# Editing a minibinder against ribosomal protein uL29

The target was bacterial uL29, a protein of the large ribosomal subunit, and the binder was a helical miniprotein of 77 residues. All structures and outcomes here were computed, and none was tested by experiment.

Target sequence: MSKIADFKELTIKELEARKSELRHEAFNLRIQQQGGQLEKPHLLRSIRRDAARIETVLAEKRNAAKSAK

Starting design: MSLEQIAAQLSGLTTVEQVEKHLARLEKVFRDFVREDIEAAGGDDERLRSLIADTMESYLNWHKVLEALLEKAKAKQ

Predicted complex (target, then binder):
């Protein structure tokens, strides 16, 4: 679990790696959910929240890189 | 997830029917992720490629374990 401020300190490359990790975990949990075996549904909610925060920070950093030309 | 972790989660699957049901679940989750990846990419080819690579990696790891279990179950018929 991380606050959005923690994500802002990461580089674009690091943020993309973290997003990839979250996406692999989400895939596994979605398999468990599909079979009715997901014991901790809050984990999917937490992953969605962190992914949204990462996307927000990526958009900000990509815009800054664009403006800097 | 490692292949070992996947195999542990699937350790109870011993029949062709059980494994085929799990393969169907895997295929549904894969289709949903691909659709979501396309939407998230928003027409950016590089972003789509990165998202699909993650999705394919997860799919292939699960598929590898399920295919091995399917072969094992078929041999016991």
């Amino acid at each position: 679990m991380s606050k959005i401020a923690d994500f802002k300190e990461l580089t674009i490359k690091e943020l993309e790696a973290r997003k990839s990790e979250l996406r692999h975990e989400a895939f596994n949990l979605r398999i468990q959910q599909q079979g009715g075996q997901l014991e901790k549904p809050h984990l999917l909610r937490s992953i969605r929240r962190d992914a949204a925060r990462i996307e927000t920070v990526l958009a900000e950093k990509r815009n800054a890189a664009k403006s800097a030309k | 997830m490692s292949l070992e972790q996947i195999a542990a989660q699937l350790s109870g699957l011993t029949t062709v029917e059980q494994v085929e049901k799990h393969l169907a679940r895997l295929e549904k989750v894969f289709r949903d992720f691909v659709r979501e990846d396309i939407e998230a990419a928003g027409g950016d080819d590089e972003r789509l490629r990165s998202l699909i690579a993650d999705t394919m990696e997860s799919y292939l790891n699960w598929h590898k374990v399920l295919e091995a279990l399917l072969e094992k179950a078929k041999a016991k018929q």

The starting design laid its second and third helices along one helix of the target. Binder residues L26, V29, F33 and W62 covered a hydrophobic patch around target F27 and I31. Beside it, binder D37 and D54 formed salt bridges with target R23, and binder E36 formed one with target R30. Hydrogen bonds to target S20, R23, H24 and N28 added to the interface. Each trial edited the working design, meaning the best binder so far, and was compared with it.

Trial 1. L51V shortened a leucine in helix 3 that lay against target R23 and shared a backbone hydrogen bond with it. Predicted binding was unchanged, and the edit was not kept. Valine still touched R23, but the hydrogen bond disappeared, as did the salt bridge from binder D54. The other partners of that arginine may have cushioned the loss.

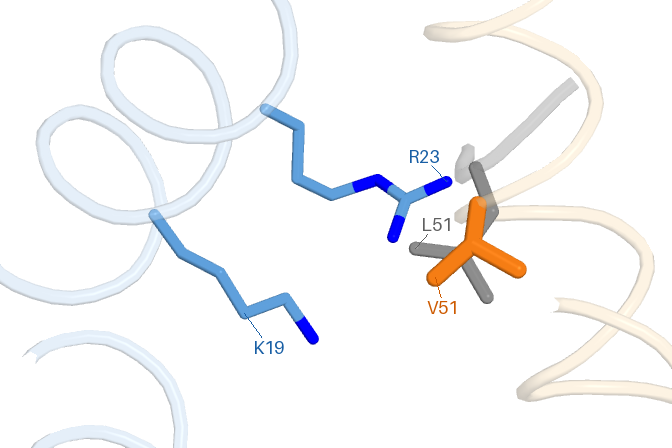
L51V beside target K19 and R23, with the old side chain in gray, the new one in orange and target residues in blue. Throughout, dashed lines are the polar contacts of just the one model drawn; the text counts only contacts that most of the models share.

Trial 2. R25V replaced a helix 2 arginine that rested on target Q34 and G35, while R47P replaced a helix 3 arginine paired with target E55. The design ranked about the same, so neither edit was retained. V25 touched target I31 and Q34, P47 had no lasting contact, and binder W62 gained a hydrogen bond to target N28. Neither arginine appeared essential.

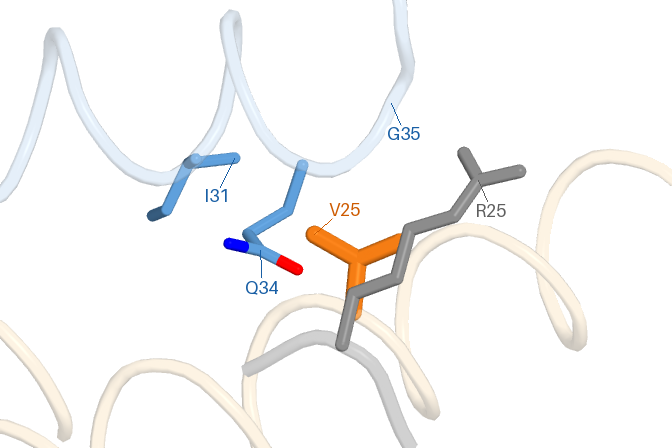
R25V with target I31, Q34 and G35.

Trial 3. R25A trimmed the same arginine beside target Q34 and G35, and F33M replaced a helix 2 ring that contacted target A26, F27 and R30. Predicted binding improved, and both edits entered the working design. A25 still met target Q34, and M33 met F27 and R30. Flexible methionine may have fitted more comfortably than the rigid ring, but no new contact explained the gain, and neither edit was tested alone.

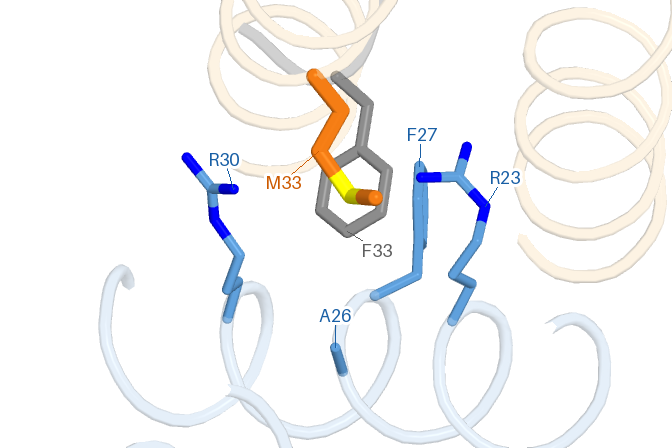
F33M with target R23, A26, F27 and R30.

Trial 4. R47E reversed the charge of an arginine that paired with target E55 but also sat near the positive target residues K19 and R62. W62H replaced a helix 3 tryptophan lying over target F27, N28 and I31. The pair ranked better and was carried forward. E47 formed a salt bridge with target K19, though it now faced a like charge in E55. H62 kept the tryptophan's contacts and hydrogen bonded to target N28, while binder D54 settled against target H24. The new charge pairing, the smaller polar ring or both could have been responsible.

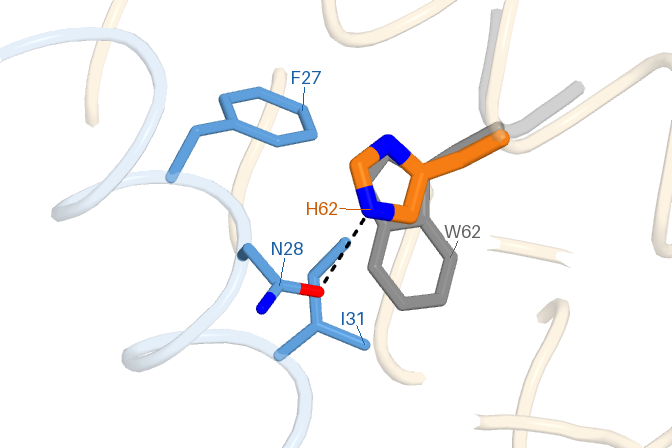
W62H with target F27, N28 and I31.

Trial 5. V29Y enlarged a helix 2 valine nestled among target F27, R30 and I31. T55D put a charge in place of a helix 3 threonine that hydrogen bonded to target R23 and touched F27. Predicted binding was greatly reduced, and both edits were dropped. The binder could not be placed reliably on the target, so no new contacts could be read. Tyrosine may have been too bulky, or aspartate poorly suited to the edge of a hydrophobic patch.

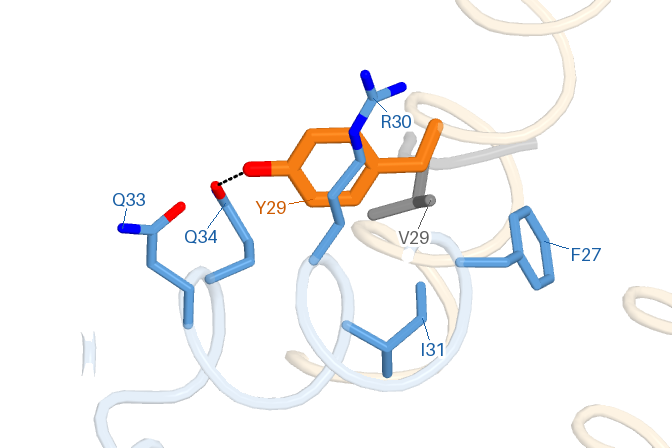
V29Y with target F27, R30, I31, Q33 and Q34.

Trial 6. L13F changed a loop leucine with no persistent target contact, and L51I reshaped the leucine against target R23. The edits were expected neither to help nor to hurt, and were left out. F13 also failed to engage the target, while I51 preserved both the packing and the backbone hydrogen bond. As with valine, one aliphatic side chain seemed able to stand in for another at position 51.

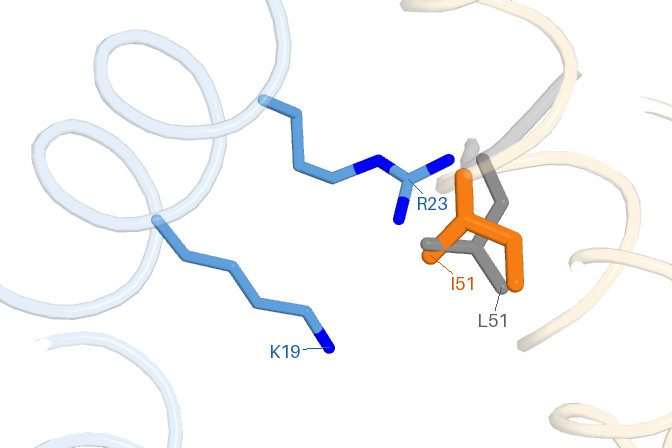
L51I with target K19 and R23.

Trial 7. M33D replaced the methionine against target F27 and R30, and T55D again replaced the threonine beside target R23 and F27. This design ranked far worse and was discarded. D33 formed a salt bridge with target R30 and D55 with R23, but binder E36 lost its own bridge to R30, and binder D54 lost its packing against target S20. Stripping water from carboxylates next to an aromatic ring probably cost more than the new pairs returned. Both designs containing T55D fared badly, although each carried another edit.

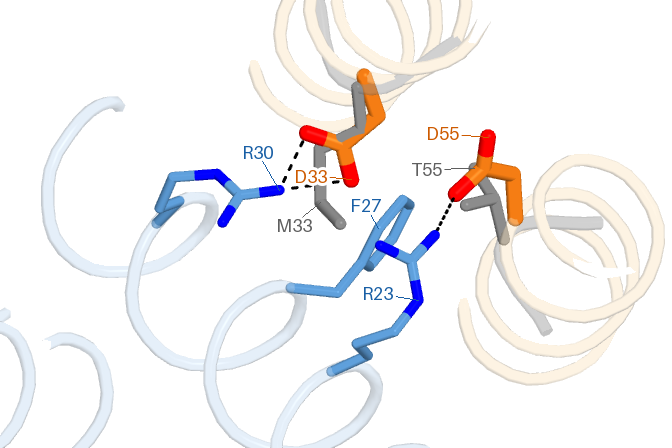
M33D and T55D with target R23, F27 and R30.

Trial 8. M33R put a positive charge where methionine met target F27 and R30, and L51F put a ring where leucine met target R23. Predicted binding was reduced, so the working design stood. R33 touched target F27 and hydrogen bonded to the backbone of R23, bringing like charges together. F51 lay against target K19 and R23 without the backbone hydrogen bond, and binder F30 and T55 drew away from target F27. Repulsion and looser packing were both plausible causes.

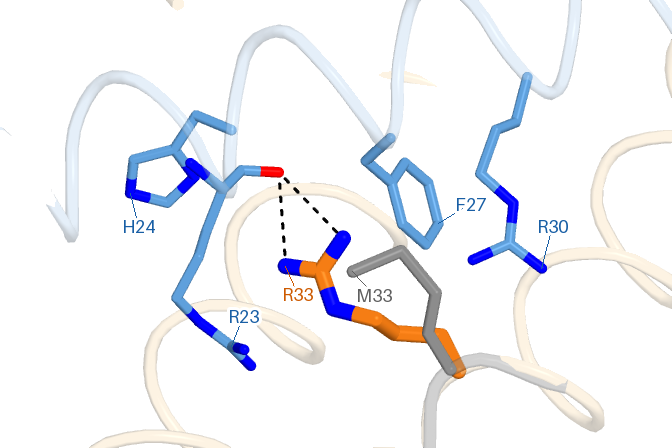
M33R with target R23, H24, F27 and R30.

Trial 9. In helix 3, S58D replaced a serine that hydrogen bonded to target H24 and touched F27, and Y59A removed a tyrosine ring that only grazed F27. Together they were expected to hurt, and were rejected. D58 kept the serine's partners and A59 stayed marginal, but binder F30 lost contact with target F27, and binder D54 lost its bridge to R23 and its packing against S20. The added charge may have disturbed nearby D54, or the tyrosine may have supported the binder's own fold.

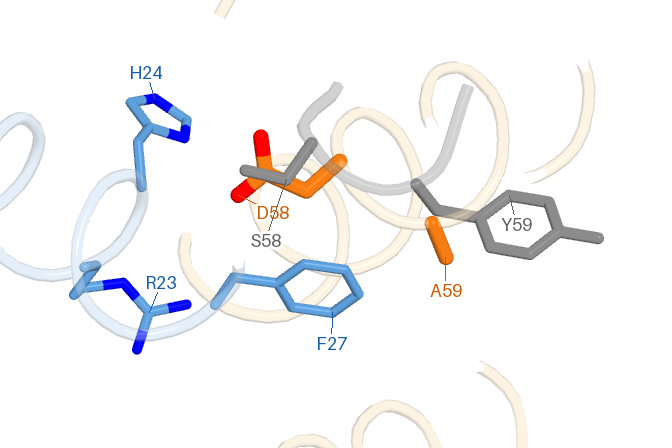
S58D and Y59A with target R23, H24 and F27.

Trial 10. L26M altered a helix 2 leucine against target F27, and S58M replaced the serine beside target H24 and F27. The ranking hardly moved, and neither edit was adopted. M26 reached target F27 and I31, while M58 spread over R23, H24 and F27 without the serine's hydrogen bond. Binder D54 gained a hydrogen bond to target H24, but binder M1 and Q9 let go of target N28, and binder F30 of F27. Gains and losses may have cancelled.

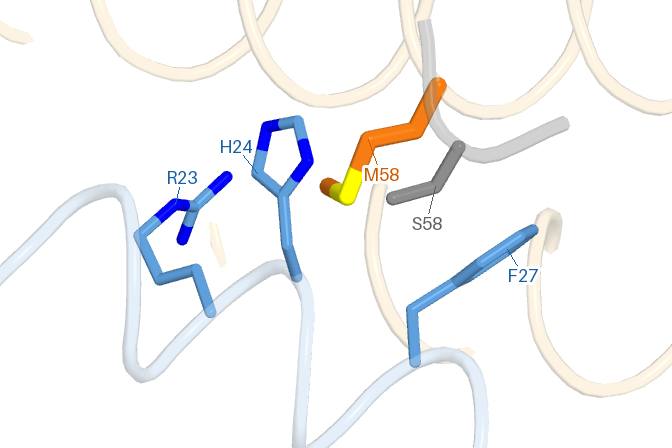
S58M with target R23, H24 and F27.

Trial 11. V29A shrank the valine among target F27, R30 and I31, and M33I put a branched side chain where methionine met F27 and R30. The result ranked worse and was set aside. I33 retained the methionine's contacts, whereas A29 reached only target I31. Lost packing at position 29 was the likelier cause, though isoleucine could have contributed.

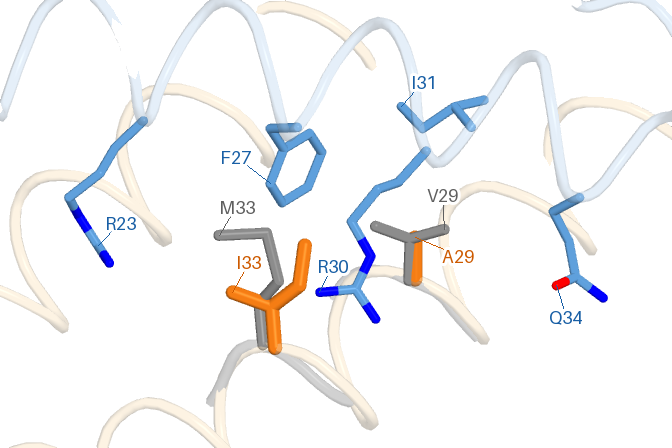
V29A and M33I with target R23, F27, R30, I31 and Q34.

Trial 12. In helix 2, F30M replaced a ring touching target F27, and D37E lengthened an aspartate paired with target R23. These edits reduced predicted binding and were not kept. E37 maintained the salt bridge, but binder L51 and T55 lost their hydrogen bonds to R23. M30 only brushed target F27, which binder Y59 now contacted. The longer acid may have nudged the arginine away from its other partners, or the missing ring may have loosened the patch.

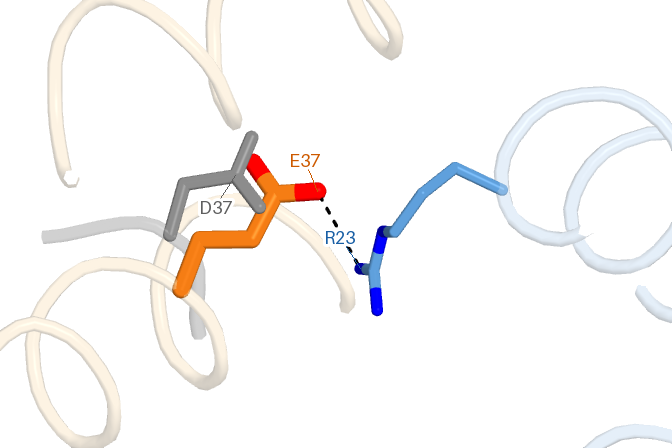
D37E with target R23.

Trial 13. L26N swapped the leucine against target F27 for a polar side chain of similar size. Predicted binding was unchanged, and leucine stayed. N26 touched target I31 instead, while binder Y59 came into contact with F27. That compensation may explain why position 26 tolerated a polar residue.

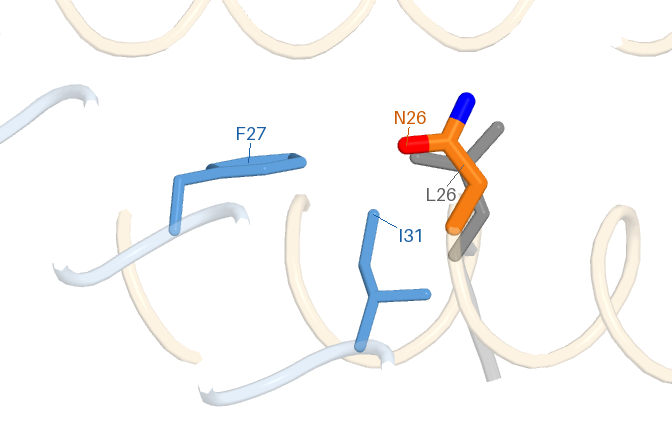
L26N with target F27 and I31.

Trial 14. M1S shortened the N-terminal methionine resting on target N28, and E47Q neutralized the glutamate near target K19 and E55. The design ranked level with the working design and did not replace it. S1 made no stable contact, and Q47 scarcely reached K19. The salt bridge therefore seemed dispensable, perhaps because losing the charge also relieved repulsion from E55.

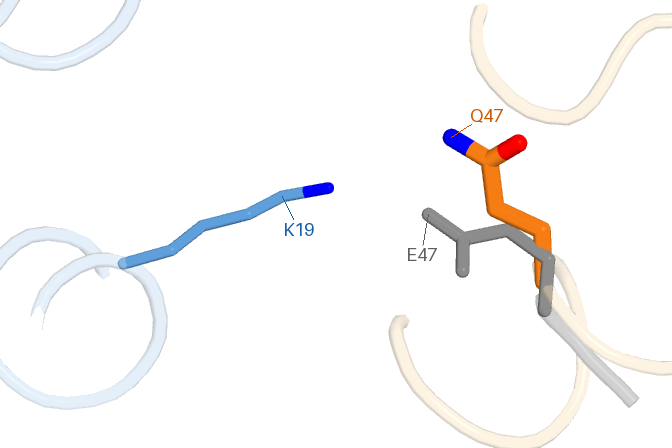
E47Q with target K19.

Trial 15. K28R changed a helix 2 lysine against target Q34. D54L replaced the helix 3 aspartate that paired with target R23 and hydrogen bonded to S20 and, through backbone, H24. Predicted binding fell sharply, and the edits were dropped. L54 retained only packing against target S20, R28 hardly met Q34, and binder L51 lost its hydrogen bond to target R23. Dismantling the aspartate's polar network probably mattered most, though the edits were not separated.

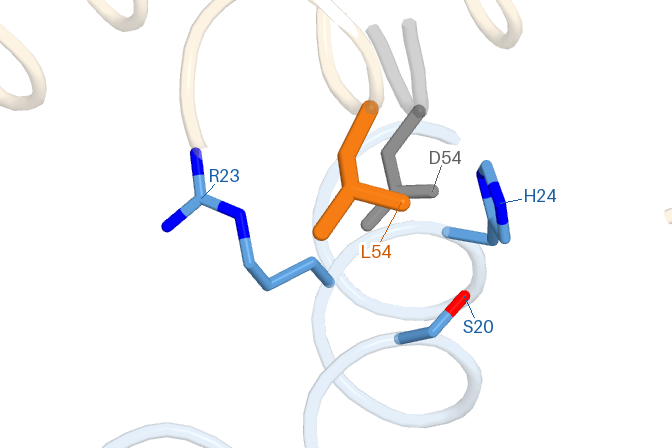
D54L with target S20, R23 and H24.

Trial 16. Q9T shortened a helix 1 glutamine that hydrogen bonded to target N28. This edit ranked better and joined the working design. Threonine kept the hydrogen bond and also nestled against N28. Binder M1 gained contacts with target H24 and E25, and binder L13 with target Q37. The shorter side chain may have let this end of the binder sit closer to the target.

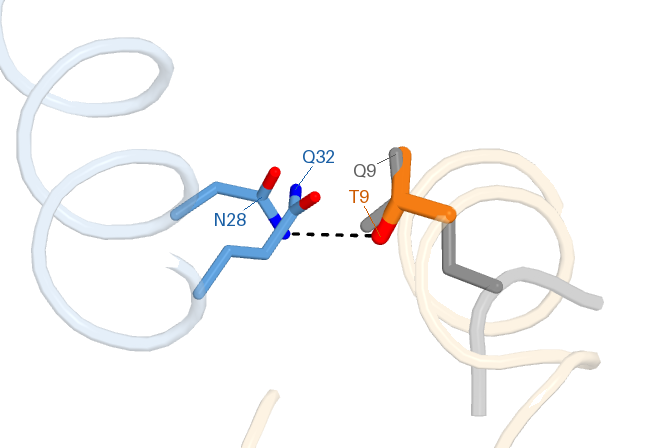
Q9T with target N28 and Q32.

Trial 17. D32P replaced a helix 2 aspartate that only skimmed target R30, and D54S replaced the aspartate engaging target S20, R23 and H24. The pair was expected to hurt greatly and was rejected. P32 remained peripheral, S54 barely reached the aspartate's partners, and binder T9 lost its hold on target N28. Losing the D54 network was again a likely cause, but proline could also have distorted its helix.

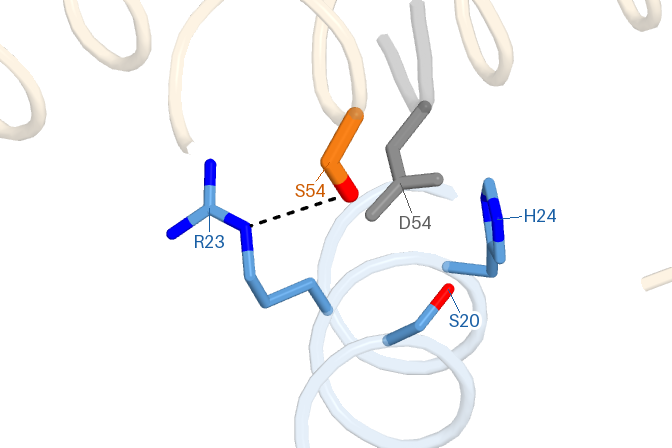
D54S with target S20, R23 and H24.

The best design came from trial 16 and carried Q9T, R25A, F33M, R47E and W62H. It ranked far better than the starting design, and its interface was predicted with confidence.

Final design: MSLEQIAATLSGLTTVEQVEKHLAALEKVFRDMVREDIEAAGGDDEELRSLIADTMESYLNHHKVLEALLEKAKAKQ

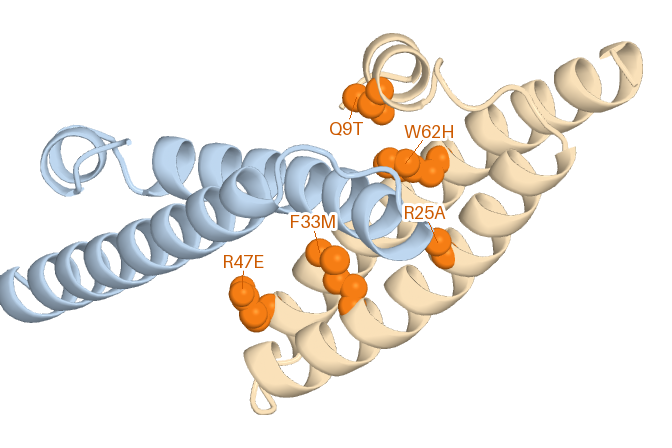
The final complex, with the target in pale blue, the binder in pale orange and side chains that differ from the start as orange spheres.

On this target, the predictions favored uncharged, well-fitting side chains around target F27 and I31. In the binder these were valine at 29, phenylalanine at 30, methionine at 33 and histidine at 62. Around target R23 they favored a polar network of binder D37, D54 and T55, with an aliphatic residue at 51, while binder E36 paired with target R30. Threonine at 9, facing target N28, was the only improvement isolated by a single edit. Alanine at 25 and glutamate at 47 arrived in successful pairs, but those positions tolerated other residues, as did 26.

The predictions disfavored designs with a much larger or smaller residue at 29, a charge at 33, aspartate at 55 or 58, a longer acid at 37, or no aspartate at 54. Each of these warnings came from paired edits, so the accompanying changes, such as proline in a helix or a lost aromatic ring, also deserve caution.